The target is a DUF3888 domain-containing protein from Bacillales.

Target sequence: MKKIIISLFLLTSLIIFSEYAQAGTEYTPQNQYPNIMERAFLRELGPSILEAMFANGDKQLFNSERIEKIVSDEQDDHYEVTLRVIGYEGSFNPPYKLIRITFQIPGVNYSGKNSVFSYSHRFINLHELRELTKYSN

Starting minibinder: MSDDEAEALEFLEGSRRLVRDEAIQLQAFVRKFGAGDEDAIDLKELYEEAVADYEELKRRVYR

Folding the sequences together gives this model.
Amino acid sequence: MKKIIISLFLLTSLIIFSEYAQAGTEYTPQNQYPNIMERAFLRELGPSILEAMFANGDKQLFNSERIEKIVSDEQDDHYEVTLRVIGYEGSFNPPYKLIRITFQIPGVNYSGKNSVFSYSHRFINLHELRELTKYSN
Amino acid sequence: MSDDEAEALEFLEGSRRLVRDEAIQLQAFVRKFGAGDEDAIDLKELYEEAVADYEELKRRVYR
Repeated sequence: MKKIIISLFLLTSLIIFSEYAQAGTEYTPQNQYPNIMERAFLRELGPSILEAMFANGDKQLFNSERIEKIVSDEQDDHYEVTLRVIGYEGSFNPPYKLIRITFQIPGVNYSGKNSVFSYSHRFINLHELRELTKYSN
Repeated sequence: MSDDEAEALEFLEGSRRLVRDEAIQLQAFVRKFGAGDEDAIDLKELYEEAVADYEELKRRVYR
């Protein structure tokens, strides 16, 4: 019994390592607080997030930023980082927006800026706000 | 301390943190793109509004 359990654990560990090495896609858990690496990366992306928001008509500040997904594109030698933030008015006043951005890193930019693959935004209600901010700050 | 006083102090601390976080965003943006950038000017106005709200809240709490 112990030998079978140990062998199954070793086999599943190999599958997990192989998948991480080959998948090129990593998802960040949204049901826990961001770790130090995610927080540091998001801090570095801050200016790019604001630039993308302003370029898309969201002349706001943001809170509750989270990395959702990172894709490594080995063919074109870049990363695609999908993140979301909460846009707000004034001193954290409504209306609140869920803003989701996918960056290409490094960008194919013409001014040293990261390229934006996709940008979406929508208004959210207080129930969604509570859920989206549950594991922030 | 009363429950009302505790709540007011929590709002004040939340406002202080918000102002700090907004200052960090503005400073990082200005460092990367320059203070004369059109968006940097707009961000500064947003930041100044949050500072004014914080100062007003502080006056109400600490009359």

All structures and changes in binding here are computed predictions, not measurements.

What does F29H do to the starting binder, our first reference? F29, on the binder's first helix, rests against the target's P47, L50 and E51.

Prediction: The variant ranks far worse, with no reliable bound structure. Histidine is smaller and more polar than phenylalanine, and probably a poor partner for the nonpolar proline and leucine.

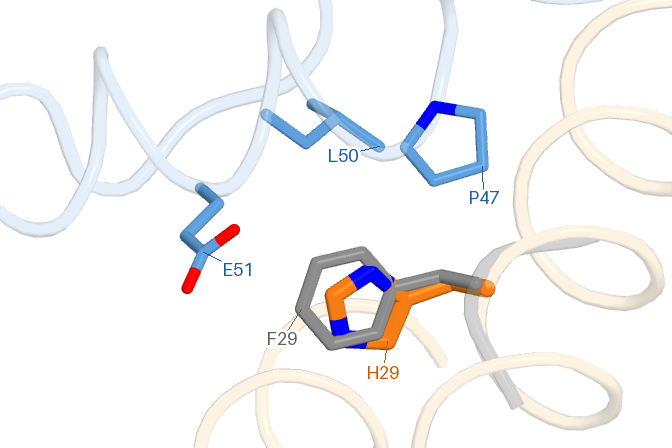
F29H, with the old side chain in gray, the new one in orange and target residues P47, L50 and E51 in blue. Dashes in these pictures mark polar contacts in a single prediction; a bond that most other predictions lack is treated as absent in the text.

How does F33L fare, one turn further along? The binder's F33 touches the target's P47, E51 and K113.

Prediction: This edit is predicted to be very harmful, and the binder's placement becomes uncertain. Leucine is still hydrophobic, but it may lack the reach to meet the glutamate and lysine side chains.

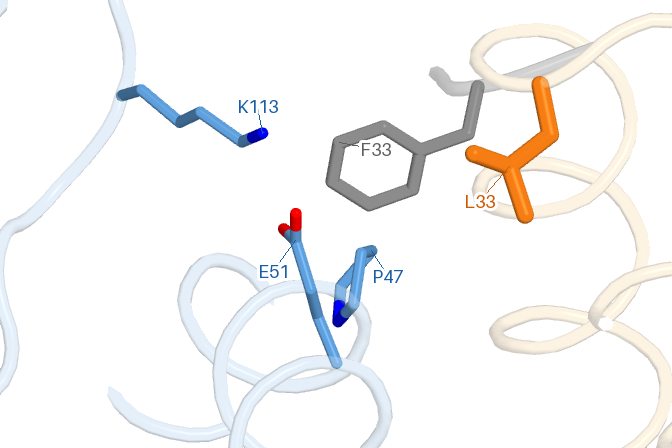
F33L beside the target's P47, E51 and K113.

What about L43F, on the binder's second helix? L43 sits against a hydrophobic patch formed by the target's L50, F54 and L61.

Prediction: It ranks far below the reference. No dependable complex emerges, though a plausible reason is that the rigid ring is too bulky for the space leucine fills.

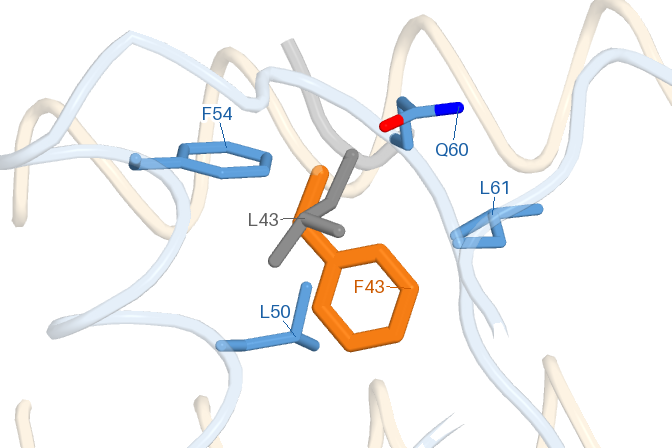
L43F among target residues L50, F54, Q60 and L61.

What happens when both positions change, in F33P/L43F? The binder's F33 meets the target's P47, E51 and K113, while its L43 meets L50, F54 and L61.

Prediction: The pair ranks far worse and cannot be placed on the target with confidence. Proline tends to disrupt helices, but L43F is very harmful alone, so the proline's share is unknown.

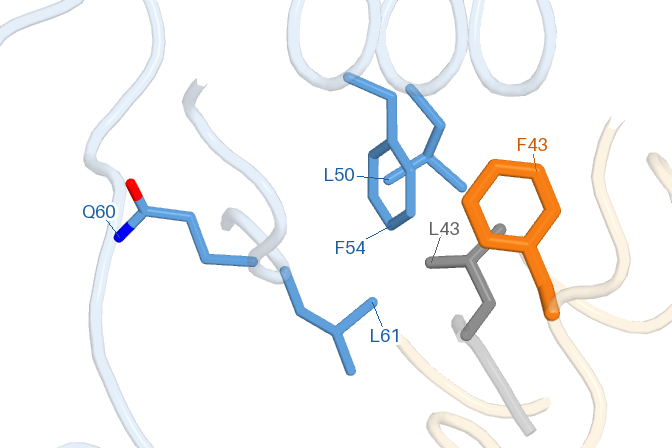
The L43F edit of this pair, with the target's L50, F54, Q60 and L61.

How does L18G/F29L compare? The binder's L18 lies against the target's Y88, S91 and F92, and its F29 covers P47, L50 and E51.

Prediction: Together these edits are predicted to be very harmful, leaving the bound arrangement unresolved. Glycine removes a side chain and leucine replaces a flat ring, so either could cost hydrophobic contact.

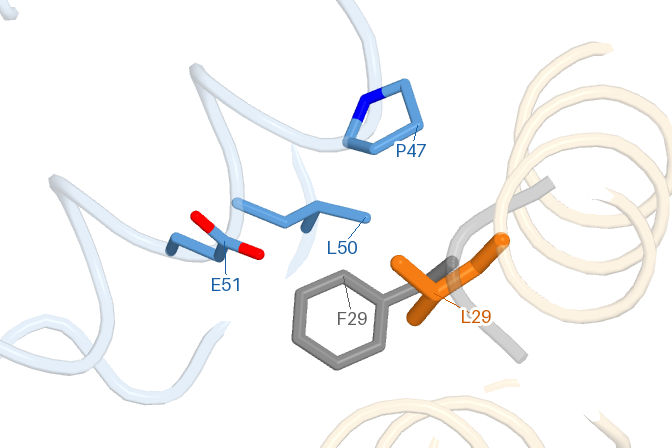
The F29L edit of this pair, with the target's P47, L50 and E51.

What does D39N/L57R bring to the second helix? The binder's D39 touches the target's F54, while L57 has no steady contact with the target.

Prediction: This variant ranks better and becomes the reference. N39 still touches F54, and R57 now hydrogen bonds to the target's S91, including its backbone, and to N93. Arginine's length and hydrogen bond donors seem well suited to this polar loop, but removing the charge at binder position 39 may also matter, and neither edit is tested alone.

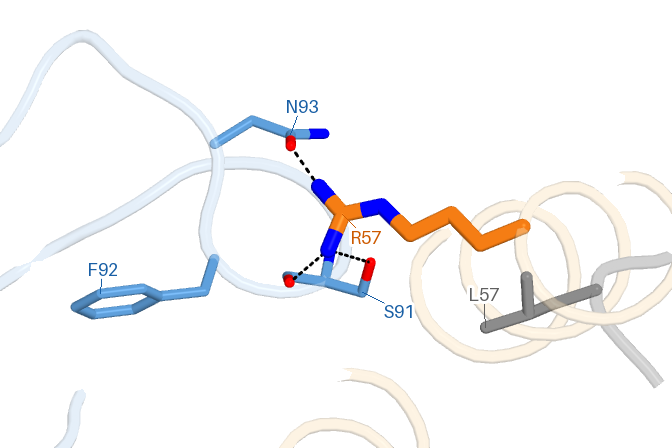
L57R beside the target's S91, F92 and N93.

With those edits carried forward, what does I24L/D42V do? The binder's I24 leans on the target's R43, and its D42 touches F54 and forms a salt bridge with K59.

Prediction: The pair is predicted to be harmless, with no gain, so the reference stays. L24 only grazes R43, while V42 lies against F54 and K59. Nonpolar contact may make up for the lost salt bridge, or the bridge may contribute little.

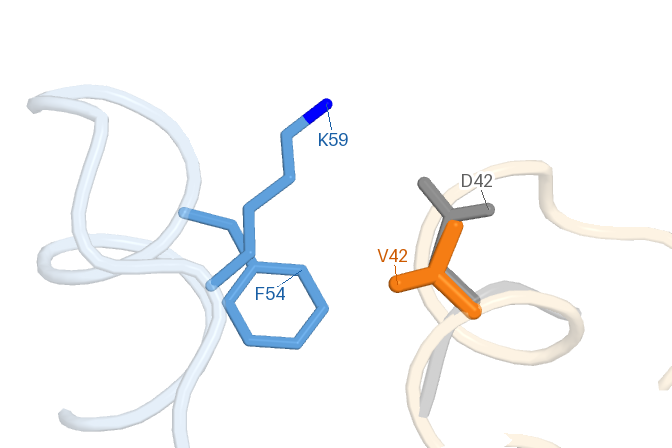
D42V with target residues F54 and K59.

What does F29L do without the glycine edit? The reference's F29 spans the target's P47, L50 and E51.

Prediction: It ranks far worse. L29 just brushes P47, and the binder's K32 and F33 lose their contacts with that proline too. New contacts with the target's S91 and F92 appear elsewhere but do not compensate. The flat ring likely seats this end of the helix in a way that branched leucine cannot.

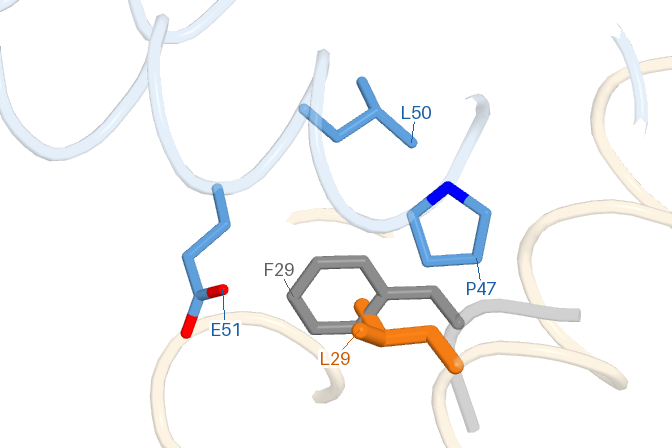
F29L against the target's P47, L50 and E51.

And a larger ring, with F29W? The phenylalanine it replaces contacts the target's P47, L50 and E51.

Prediction: Tryptophan is predicted to be very harmful. It touches the same three residues, while the binder's F33 loses the target's E51 and its R57 loses a hydrogen bond to the S91 backbone. The extra bulk may shift the binder, though the contacts do not fully explain so large a drop.

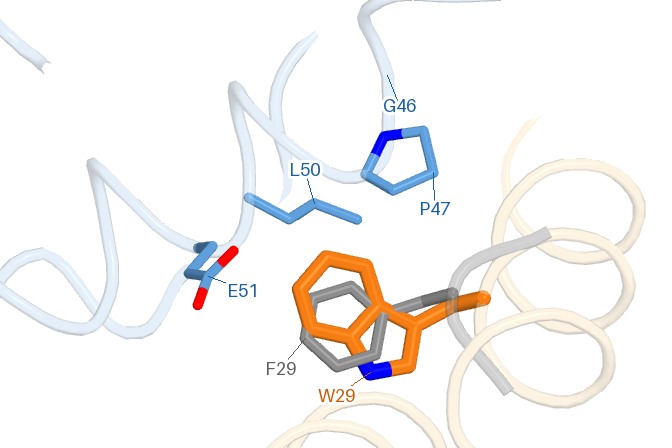
F29W with the target's G46, P47, L50 and E51.

Where does D42E/L46A land? The binder's D42 touches the target's F54 and pairs with K59, and its L46 nestles among F54, K59, Q60 and L61.

Prediction: The variant ranks worse than the reference. E42 touches F54 and K59 without the salt bridge, and A46 hardly reaches L61. Lost leucine packing is the likelier cause, since an earlier variant gives up the bridge at no overall cost, but the two edits are not separated.

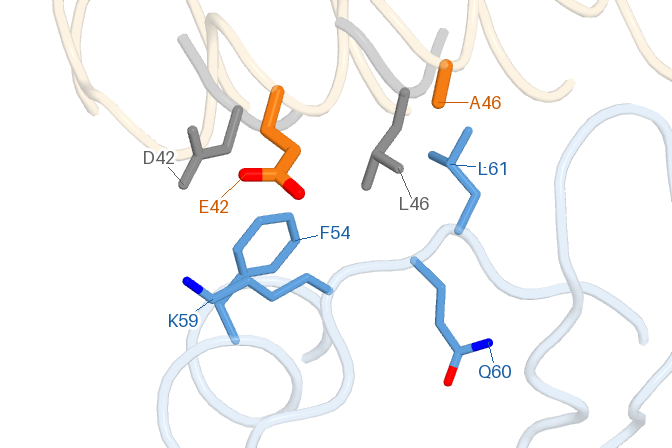
D42E/L46A beside target residues F54, K59, Q60 and L61.

What if the ring gains a hydroxyl, with F29Y? Once more, the binder's F29 starts out against the target's P47, L50 and E51.

Prediction: This edit ranks about the same and is not carried forward. Y29 keeps all three contacts, although the binder's R57 loses its bond to the target's S91 backbone. Tyrosine shares phenylalanine's single six-membered ring, which suggests that this shape is what the site prefers.

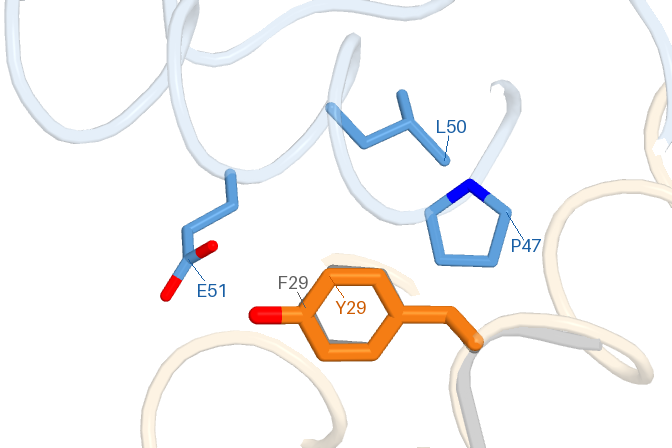
F29Y facing the target's P47, L50 and E51.

How does the binder respond to L43A? In the reference, L43 contacts the target's L50 and F54.

Prediction: The edit is predicted to be very harmful, and no trustworthy complex results. Alanine probably leaves a gap over the hydrophobic patch. With phenylalanine also faring badly here, the position appears to need something close to leucine's size.

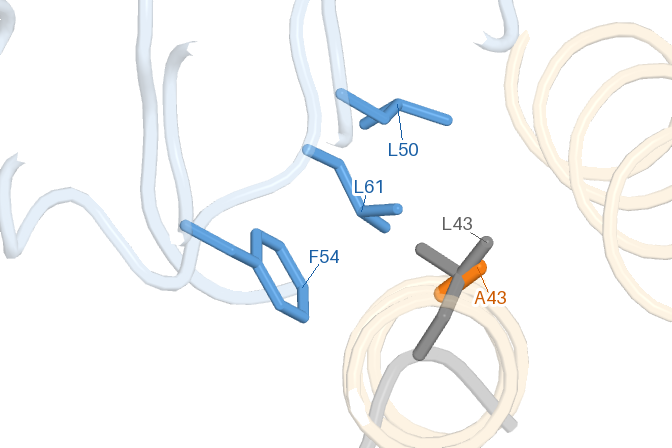
L43A laid onto the earlier design's pose, with the target's L50, F54 and L61.

What comes of L18Y? The binder's L18 currently touches the target's N63, Y88 and F92.

Prediction: It is predicted to be harmless, and the reference is unchanged. Y18 keeps N63 and F92 but not Y88, and the binder's S15 gains a hydrogen bond to the target's S91 backbone as R57 loses one. This spot seems to have room for more than one large side chain.

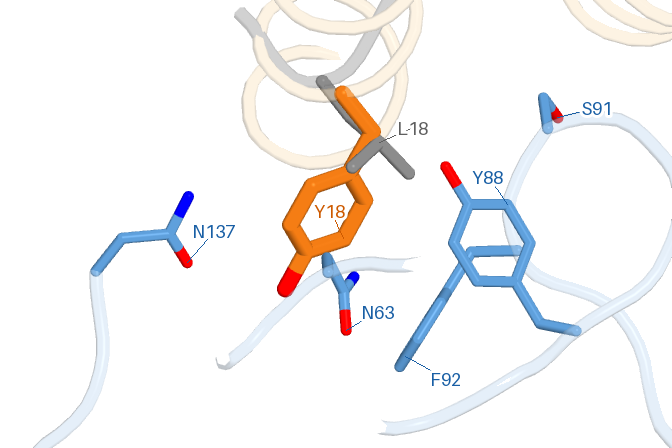
L18Y among the target's N63, Y88, S91, F92 and N137.

What does a negative charge do in A28D? The binder's A28, on the first helix, touches the target's P47.

Prediction: The edit is predicted to be helpful and joins the reference. D28 keeps the P47 contact and adds a salt bridge with the target's R43. The likely benefit is that a short acidic side chain can pair with the arginine without giving up the existing contact.

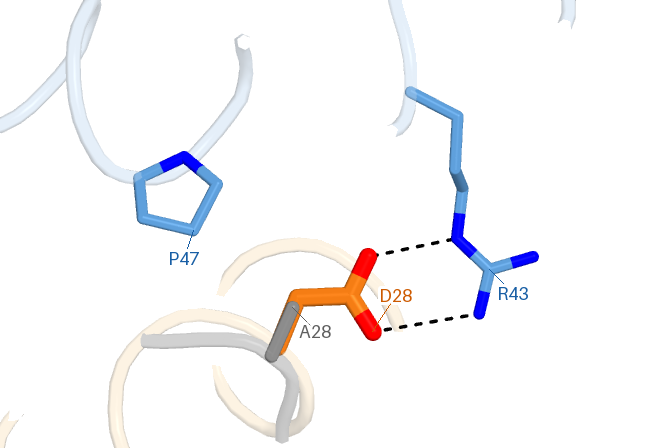
A28D with target residues R43 and P47.

How does I24E/F29S compare with this new reference? The binder's I24 lies against the target's R43, and its F29 against P47, L50 and E51.

Prediction: It ranks far worse, with no clear position on the target. Glutamate could in principle pair with R43, but serine removes the ring altogether. The other variants at binder position 29 make F29S the main suspect, although it is not isolated here.

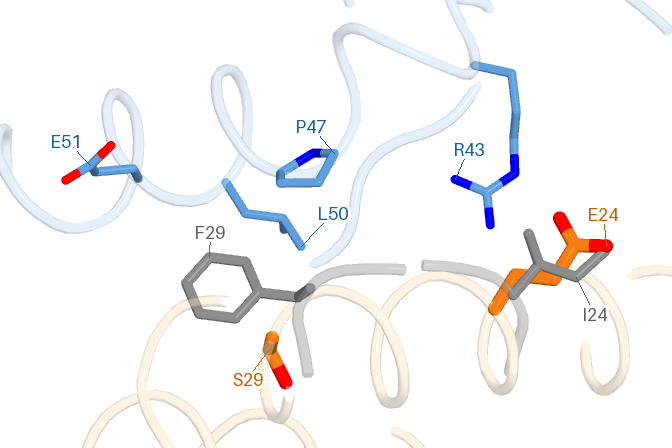
I24E/F29S near the target's R43, P47, L50 and E51.

What about exchanging two leucines for rings, in L43H/L46F? The binder's L43 meets the target's L50 and F54, and its L46 meets F54, K59, Q60 and L61.

Prediction: The combination is predicted to be very harmful, and the complex cannot be modelled reliably. Histidine brings polar atoms to a hydrophobic patch and phenylalanine may crowd its neighbours; either or both could be responsible.

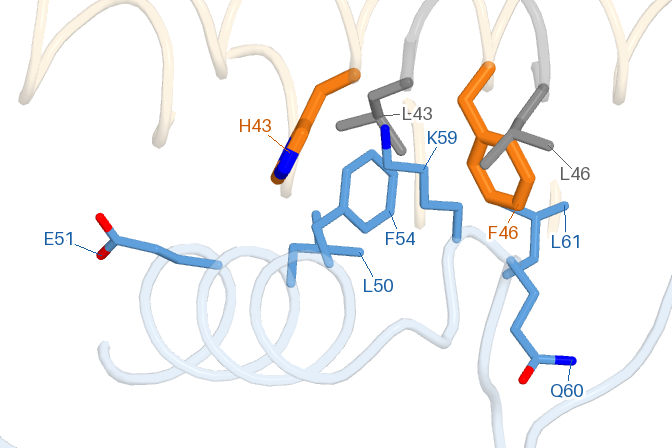
L43H/L46F with the target's L50, E51, F54, K59, Q60 and L61.

What happens with F29Y/F33R? The binder's F29 covers the target's P47, L50 and E51, while its F33 now touches P47 and K113.

Prediction: The variant ranks about level, so the reference stands. Y29 preserves the ring's contacts, and R33 lies along E51 and K113, forming a salt bridge with E51. Arginine's reach and charge may let it stand in for phenylalanine where the shorter leucine does not, though it is only seen alongside Y29.

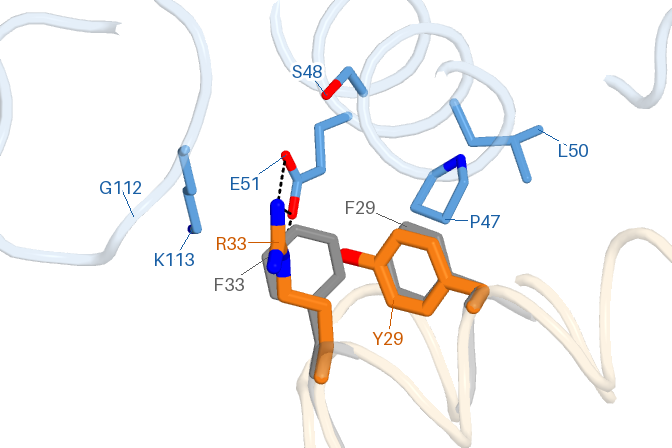
F29Y/F33R beside the target's P47, S48, L50, E51, G112 and K113.

What does removing a side chain do in E22G? The binder's E22, on the first helix, touches the target's L61 and Y88 and hydrogen bonds to Y88.

Prediction: This variant ranks far better and becomes the reference. G22 makes only glancing contact with L61, but earlier in the helix the binder's E10 gains a salt bridge with the target's R130, and its F11 settles against F92 and L126. The binder's A50 and D53 lose some contacts with the target's G90 to N93 loop. Glycine usually destabilizes a helix, so the gain plausibly comes from clearing a long, charged side chain from a largely nonpolar spot, letting the helix sit differently.

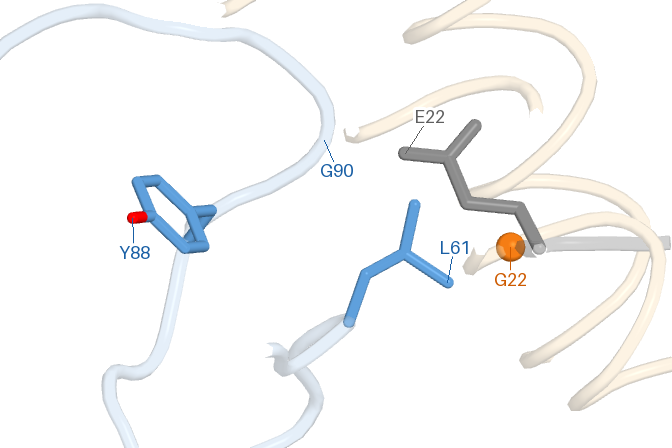
E22G with target residues L61, Y88 and G90.

The best design overall carries E22G/A28D/D39N/L57R. It ranks far better than the start and has a confidently predicted interface.

Final sequence: MSDDEAEALEFLEGSRRLVRDGAIQLQDFVRKFGAGDENAIDLKELYEEAVADYEERKRRVYR

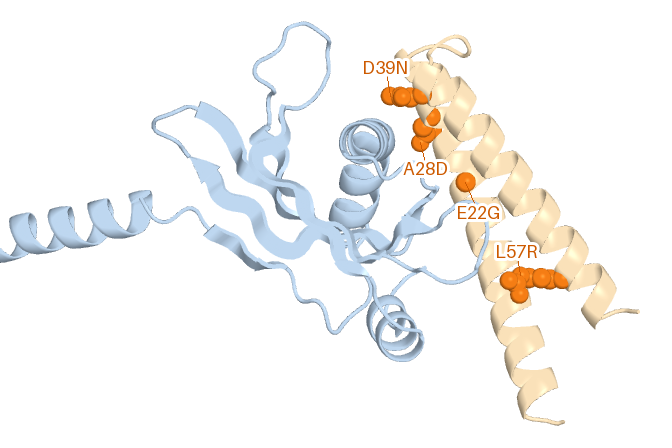
The final complex, with the target in pale blue, the binder in pale orange and the side chains that differ from the start as orange spheres.

Against this target, the predictions favor a closely fitted hydrophobic centre. Binder position 29 needs phenylalanine or tyrosine over the target's P47, L50 and E51. Leucine does best at position 43, against the target's L50 and F54, and is probably worth keeping at 46, beside F54 and L61. Binder position 18 accepts leucine or tyrosine, and 33 takes phenylalanine or, at least alongside Y29, arginine.

Around that centre, they favor matched polar partners: aspartate at binder position 28 for the target's R43 and, tested only as a pair, asparagine at 39 with arginine at 57, which reaches the target's loop around N93. At binder position 22, glycine is strongly preferred to glutamate, with the binder's E10 and F11 then engaging the target.

The edits to avoid, by these predictions, are histidine, leucine or tryptophan at binder position 29, leucine at 33, and alanine or phenylalanine at 43. At those positions, being hydrophobic is not enough, and size and shape appear to matter as well.